Client: The target is a bacterial DUF2442 domain-containing protein: MLQITRVDIVDGQTLDIELSNGHLILFDTRHLPKTNHSYDVLRDLEVLPRPGTDGQNIFWRDGPRIALEEILQWLSIQQ

The starting nanobody, numbered sequentially like the target, is: QVQLQESGGGLVQAGGSLRLSCAASGSTLGTKSVGWYRQAPGKEREFVAGIFGERKTIYADSVKGRFTISRDNAKNTVYLQMNSLKPEDTAVYYCAVLGPIVLVIKDKVLSENNYWGQGTQVTVSS

Co-folded model of the target and the binder:
């Protein structure tokens, strides 16, 4: 079962997401707020650089959650 | 909307060097992800090098140690320094501003919704 094994912020704005199969997803967080205003808090530089994961989600303290399933959907739609 | 113009291509002897430039206009590149790709006649376009944010770089295995990607935001330009060129490097080289989500499988970089430049020819003679 595919899981998130690591999540970091690169250069203050891009999620660097490592998956259990060794693949990486680089996700530019500046695109998050455009379609879902619940992500607007991530423009706060005290919030954005501290993501966490439980293997199935990326989350921020007092902030949004993004499921791995959602990220994979975004990759599929982007193609 | 961003417009990209590659330059710096040309004819060069094997073992030589070229520096390609990808100059942006109409919009600031900033920390947007930019990739260099190449396409030889009869082959599919392939990833060469990418810069993601300010300094994260990824290179195709075939160019590691020979090519260096960099950015100069004051000039709104991304560069590809190509050293120790081989005839196999002969191709049209394209730069692109990459879409917001990029999948990396080993040293391959997959992205959609890219904005492409026009391309610049690099020919390496033996």
């Amino acid at each position: 079962m595919l899981q998130i094994t690591r999540v970091d912020i690169v250069d203050g704005q891009t999620l660097d997401i490592e998956l259990s199969n060794g693949h990486l997803i680089l996700f530019d967080t500046r695109h998050l707020p455009k379609t879902n205003h619940s992500y607007d808090v991530l423009r706060d530089l005290e919030v954005l650089p501290r993501p966490g994961t439980d293997g199935q989600n990326i989350f921020w303290r007092d902030g949004p959650r993004i499921a791995l399933e959602e990220i994979l959907q975004w990759l599929s739609i982007q193609q | 909307q961003v417009q990209l113009q590659e330059s710096g291509g040309g004819l060069v002897q094997a073992g030589g060097s070229l520096r390609l430039s990808c100059a942006a206009s109409g919009s600031t590149l900033g920390t947007k992800s930019v990739g260099w790709y190449r396409q030889a006649p009869g082959k599919e376009r392939e990833f060469v090098a990418g810069i993601f944010g300010e300094r994260k770089t990824i290179y195709a295995d075939s160019v590691k140690g020979r090519f260096t990607i960099s950015r100069d935001n004051a000039k709104n330009t991304v560069y590809l320094q190509m050293n120790s060129l081989k005839p196999e490097d002969t191709a049209v080289y394209y730069c692109a501003v990459l879409g917001p989500i990029v999948l990396v499988i080993k040293d391959k970089v997959l992205s959609e919704n890219n904005y492409w430049g026009q391309g610049t020819q690099v020919t390496v003679s033996s």

Consultant: All structures and outcomes here are computed, and none has been confirmed by experiment.

Client: The first trial swaps F52G and I58S in the binder's CDR2. Phe52 rests against target Leu26, which Ile58 only grazes. How would affinity compare with the starting design?

Consultant: Predicted affinity is lower, and no reliable binding pose emerges. Losing the aromatic cover over Leu26 may be responsible, but the two swaps cannot be separated.

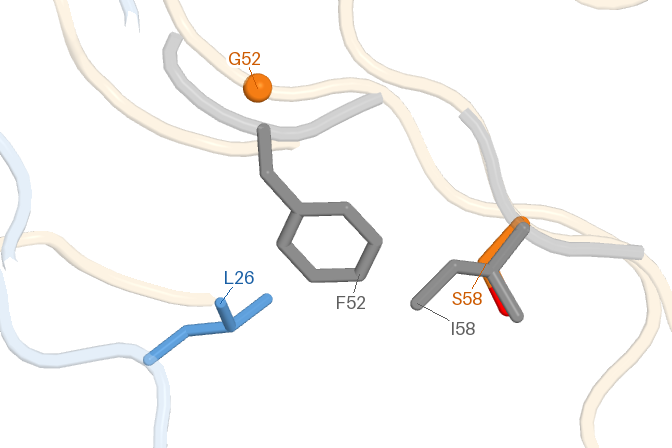
F52G and I58S overlaid on the earlier pose near Leu26, with old side chains gray, new ones orange and target residues blue. Here and below, any dashes link polar atoms that lie close in one sampled model; a bond that most other predictions lack is treated as absent in the text.

Client: In CDR1, Thr31 hydrogen-bonds to target Gln13 and Arg30. Is T31Q an upgrade?

Consultant: It is predicted to be a sideways move, so the starting design remains the incumbent. Gln31 makes a backbone hydrogen bond with Arg30, which suggests that threonine's particular bonds are replaceable.

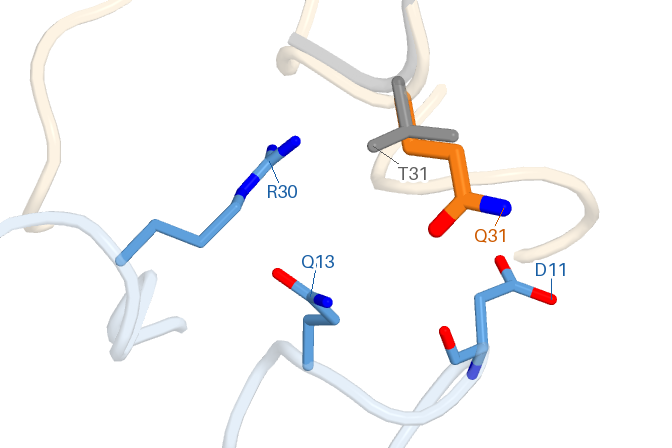
T31Q with target Asp11, Gln13 and Arg30.

Client: Lys32 in CDR1 brushes target Arg30, and Glu112 in CDR3 lies against target Gln78 and Gln79. Do K32N and E112G together strengthen binding?

Consultant: Yes, stronger binding is predicted, and both carry forward. The new residues touch the same partners only lightly. Removing a positive charge near Arg30 could help, as could making room beside the glutamines.

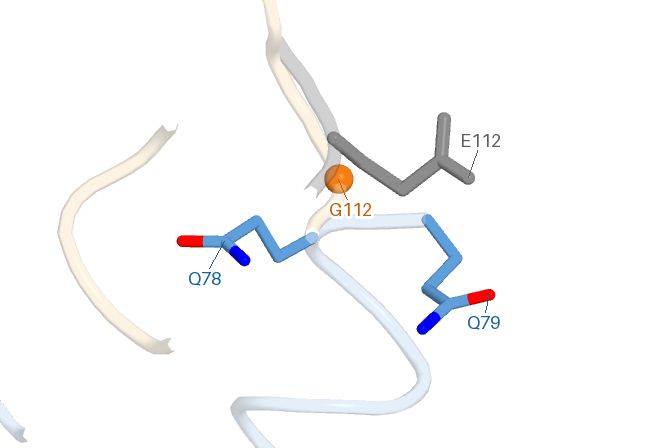
E112G with target Gln78 and Gln79.

Client: Glu54 in CDR2 sits against target Asp11 and shares a backbone hydrogen bond with it, bringing two negative charges close. What does E54K do to complex formation?

Consultant: Complex formation is predicted to be favored, and Lys54 joins the incumbent. Both contacts persist without the like-charge pairing. No salt bridge appears, so the gain probably reflects a generally better charge match.

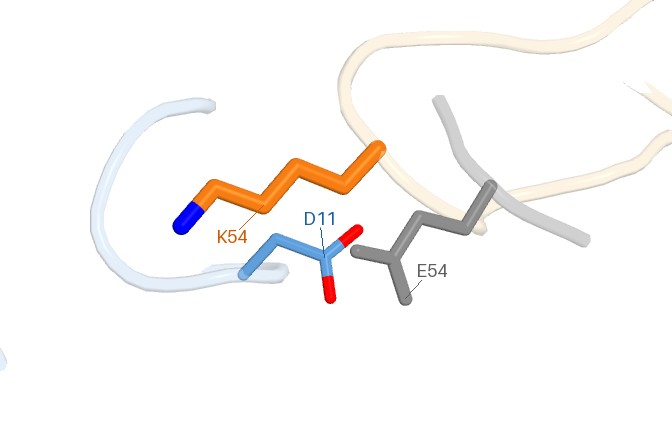
E54K with target Asp11.

Client: Val102 in CDR3 pairs backbone to backbone with target Leu26. Imagine a version differing only by V102R. How would its affinity compare?

Consultant: Modelled affinity falls below the incumbent's. Arg102 keeps the pairing and adds packing against Leu26, so the contacts don't explain the drop. Valine may simply suit a strand-like backbone better.

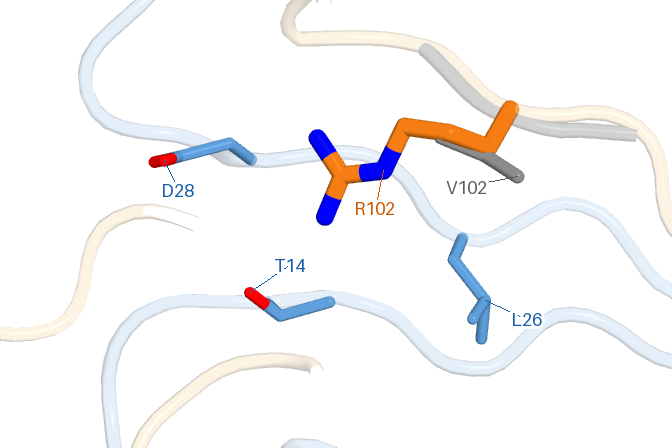
V102R with target Thr14, Leu26 and Asp28.

Client: Binder Ile58 skims target Leu26, while Leu103 in CDR3 leans on the target's helical Leu75. Is I58V with L103A an upgrade?

Consultant: No, it is a large predicted downgrade. Val58 has no lasting contact, and Ala103 only grazes target Leu24, Ile25 and Leu75. I suspect the lost hydrophobic bulk at 103, though neither swap is isolated.

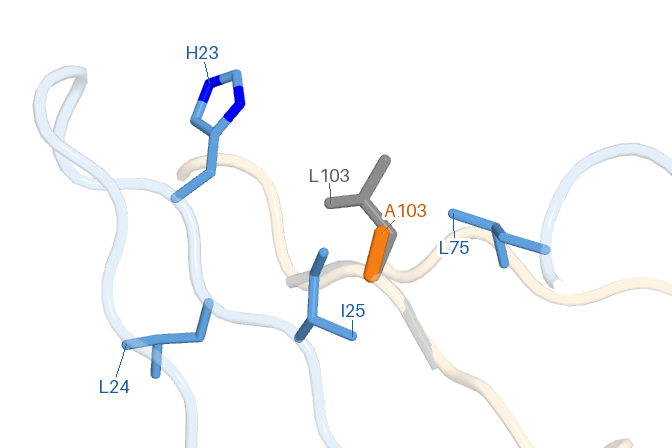
L103A with target His23, Leu24, Ile25 and Leu75.

Client: Gly53 in CDR2 lightly touches target Asp11 and Gln13. Does G53F bring stronger binding?

Consultant: No, binding is expected to weaken, even though Phe53 packs against target Thr14 and Leu26. The loop may need glycine's small size or backbone freedom more than extra contact.

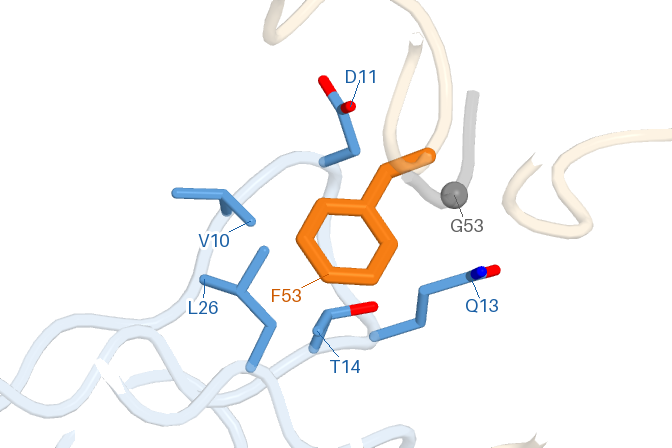
G53F with target Val10, Asp11, Gln13, Thr14 and Leu26.

Client: Back at binder Val102, with its backbone link to target Leu26, what do you predict for V102P?

Consultant: Complex formation is predicted to be disfavored. Pro102 retains a backbone bond and packs against Leu26, but hydrogen bonds vanish from binder Thr31 to target Arg30 and from binder Asn113 to target Gln78. Like arginine, proline probably suits the strand pairing less well than valine, and it lacks an amide hydrogen.

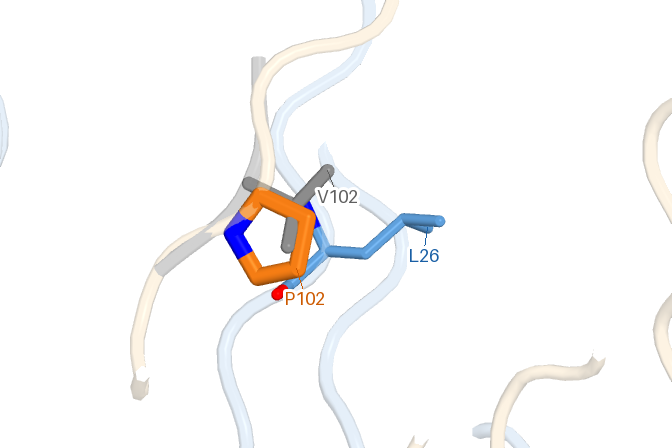
V102P with target Leu26.

Client: Ile101 in CDR3 nestles among target Phe27, His31, Trp74 and Leu75, with a backbone hydrogen bond to Gln78. Where would I101E leave affinity?

Consultant: Far lower, by prediction, with no dependable pose. Burying a carboxylate among these largely nonpolar side chains would likely cost much of its hydration for little return.

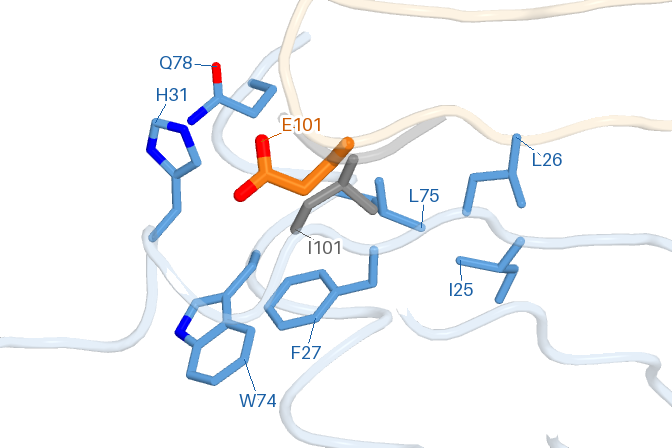
I101E with target Ile25, Leu26, Phe27, His31, Trp74, Leu75 and Gln78.

Client: Is G53K an upgrade on the binder glycine that brushes target Asp11 and Gln13?

Consultant: No, the predicted downgrade is large, and the complex has no convincing pose. With phenylalanine also losing, this position seems intolerant of bulk, even a positive side chain near Asp11.

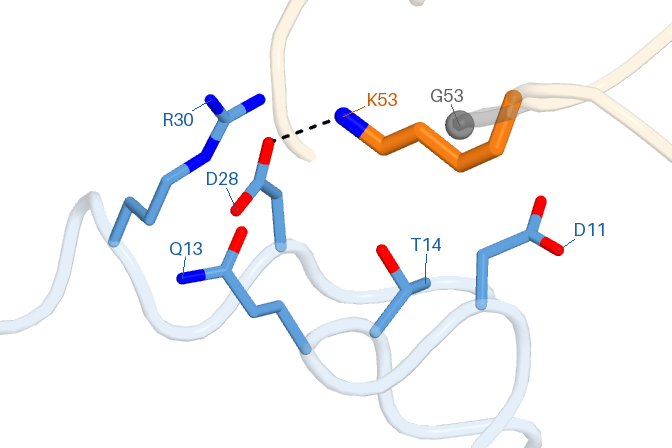
G53K with target Asp11, Gln13, Thr14, Asp28 and Arg30.

Client: Does I101N, replacing the binder isoleucine tucked against target Phe27, Trp74 and Leu75, strengthen binding?

Consultant: No, predicted binding weakens sharply, again without a trustworthy pose. Asparagine is neutral, so glutamate's charge is probably not the whole problem. The pocket appears to need a hydrophobic occupant.

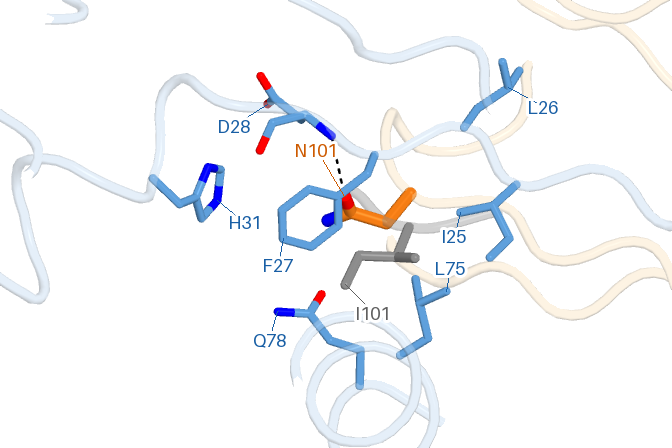
I101N with target Ile25, Leu26, Phe27, Asp28, His31, Leu75 and Gln78.

Client: Arg55 in CDR2 forms a salt bridge and a backbone hydrogen bond with target Asp11. Binder Gly112 skims target Gln78 and Gln79. How do R55N and G112V affect complex formation?

Consultant: The predictions disfavor it. Asn55 has no consistent contact, while Val112 presses against both glutamines. The missing salt bridge is a plausible cause, but restored bulk at 112 could contribute too.

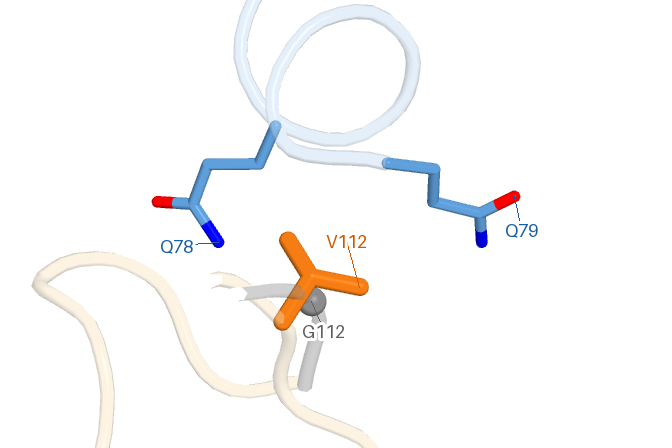
G112V with target Gln78 and Gln79.

Client: Binder Lys54 lies against target Asp11 and shares a backbone hydrogen bond with it. Imagine K54H. How does affinity compare?

Consultant: Computed affinity is lower, although His54 keeps both contacts. Histidine is mostly neutral, so lysine's advantage over it and over glutamate may come from a full positive charge near the aspartate.

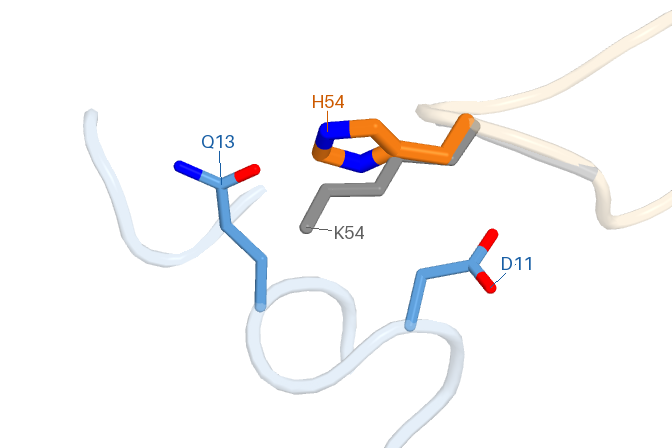
K54H with target Asp11 and Gln13.

Client: Binder Leu103 rests on target Leu75. Is L103I an upgrade?

Consultant: No, it is a predicted downgrade. Ile103 still packs against Leu75, so the contacts offer no clear reason. Branching nearer the backbone may give a poorer fit.

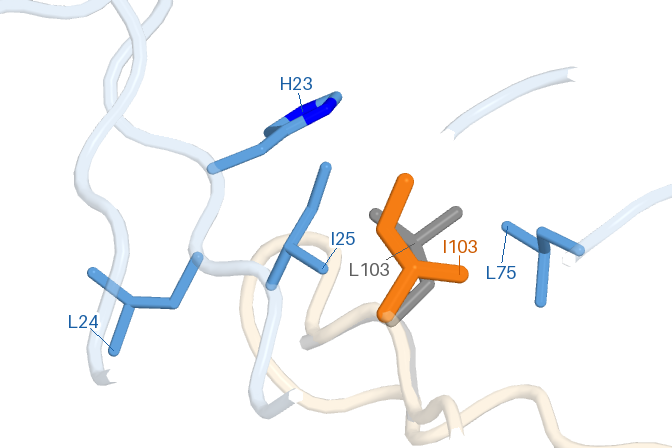
L103I with target His23, Leu24, Ile25 and Leu75.

Client: In the incumbent, Asn32 hydrogen-bonds to target Arg30, and Ile58 grazes target Leu26. Do N32Y and I58Q bring stronger binding?

Consultant: No, modelled binding weakens. Tyr32 packs against Arg30 in place of the hydrogen bond, Gln58 makes no regular contact, and binder Arg55 loses its backbone bond to target Asp11. Those lost bonds may matter, but either swap could be responsible.

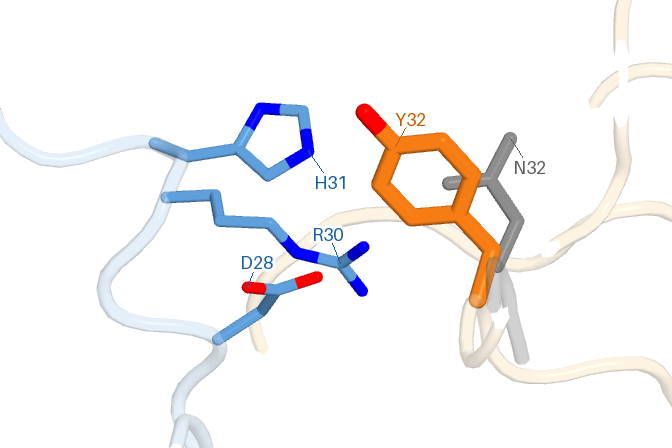
N32Y with target Asp28, Arg30 and His31.

Client: Ser33 in CDR1 has no stable contact with the target. What is the outcome of S33P?

Consultant: Complex formation is predicted to be strongly favored, making this the new incumbent. Pro33 merely brushes target Asp28. Elsewhere, binder Thr31 gains a backbone bond to target Gln13, and binder Ile101 and Val102 gain packing against target Ile25 and Leu26, respectively, though Lys54 stops packing against Asp11. Proline may stiffen the loop in a shape that seats the whole interface better.

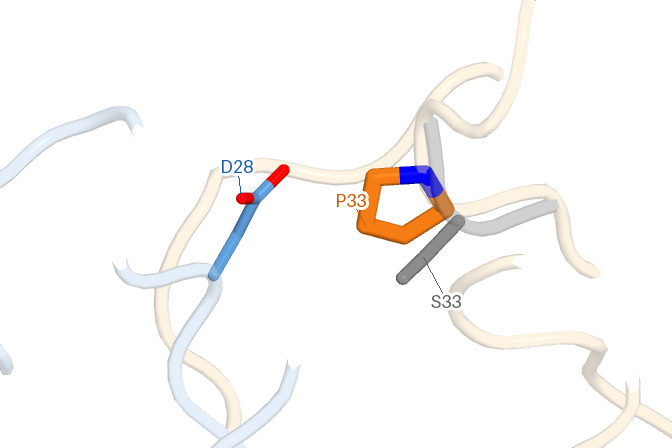
S33P with target Asp28.

Client: Gly30 in CDR1 also makes no steady contact. How would affinity compare with G30S?

Consultant: Predicted affinity is roughly unchanged, so Gly30 stays. Ser30 grazes target Arg30, and binder Lys54 and Arg55 gain packing against target Asp11. These additions apparently count for little.

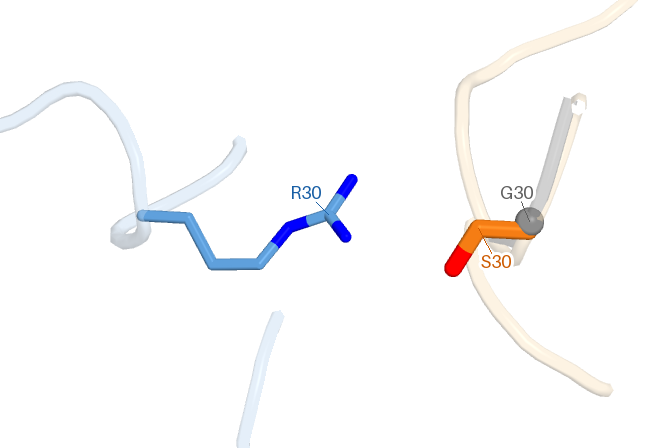
G30S with target Arg30.

Client: Binder Thr31 now hydrogen-bonds to target Gln13 and Arg30, with an additional backbone bond to Gln13. Is T31D an upgrade?

Consultant: It is predicted to be a sideways move, so Thr31 stays. Asp31 keeps only the backbone bond and forms no salt bridge with Arg30, while binder Arg55 gains packing against target Asp11. As with glutamine, the position seems tolerant of other polar side chains.

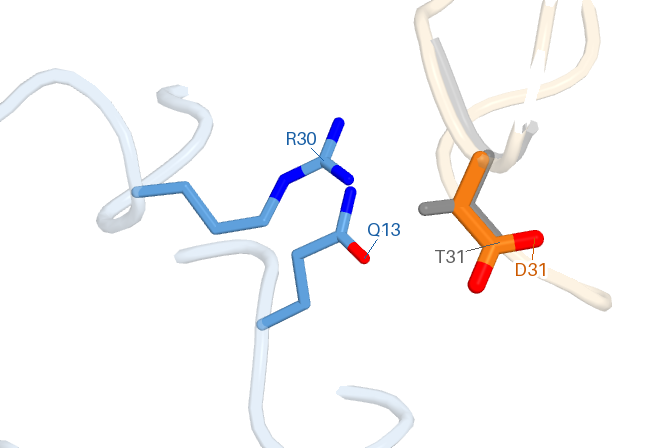
T31D with target Gln13 and Arg30.

Client: Which design is best overall?

Consultant: The one carrying K32N, S33P, E54K and E112G, which has a confidently modelled interface and far better predicted binding than the start: QVQLQESGGGLVQAGGSLRLSCAASGSTLGTNPVGWYRQAPGKEREFVAGIFGKRKTIYADSVKGRFTISRDNAKNTVYLQMNSLKPEDTAVYYCAVLGPIVLVIKDKVLSGNNYWGQGTQVTVSS

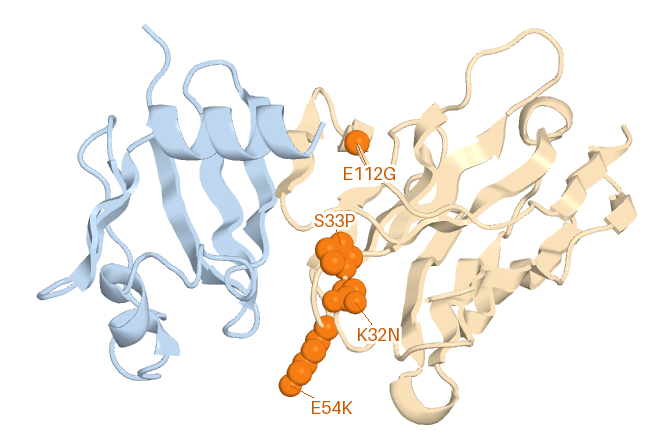
The final complex, with the target pale blue, the binder pale orange and changed side chains as orange spheres.

Client: What does this target want from a binder?

Consultant: The predictions favor a CDR3 that pairs like a strand, with Pro100, Val102 and Val104 bonding to the backbones of target Asp28, Leu26 and Leu24. Hydrophobic side chains support it: Ile101 fills the pocket around target Phe27, Trp74 and Leu75, while Leu103 covers Leu75.

In CDR2, they favor glycine at 53 and positive charge near the target's acids, with Lys54 beside Asp11, Arg55 bridging to it and Lys56 bridging to Asp16. Proline at 33 is the strongest single gain, probably by shaping CDR1. Phe52 over target Leu26, Asn32 at Arg30 and Gly112 by Gln78 are worth keeping, though their effects are never isolated.

They argue against polar residues at binder position 101, bulk at 53, an acid at 54, arginine or proline at 102, and even isoleucine at 103. Extra contact alone does not reliably improve predicted binding.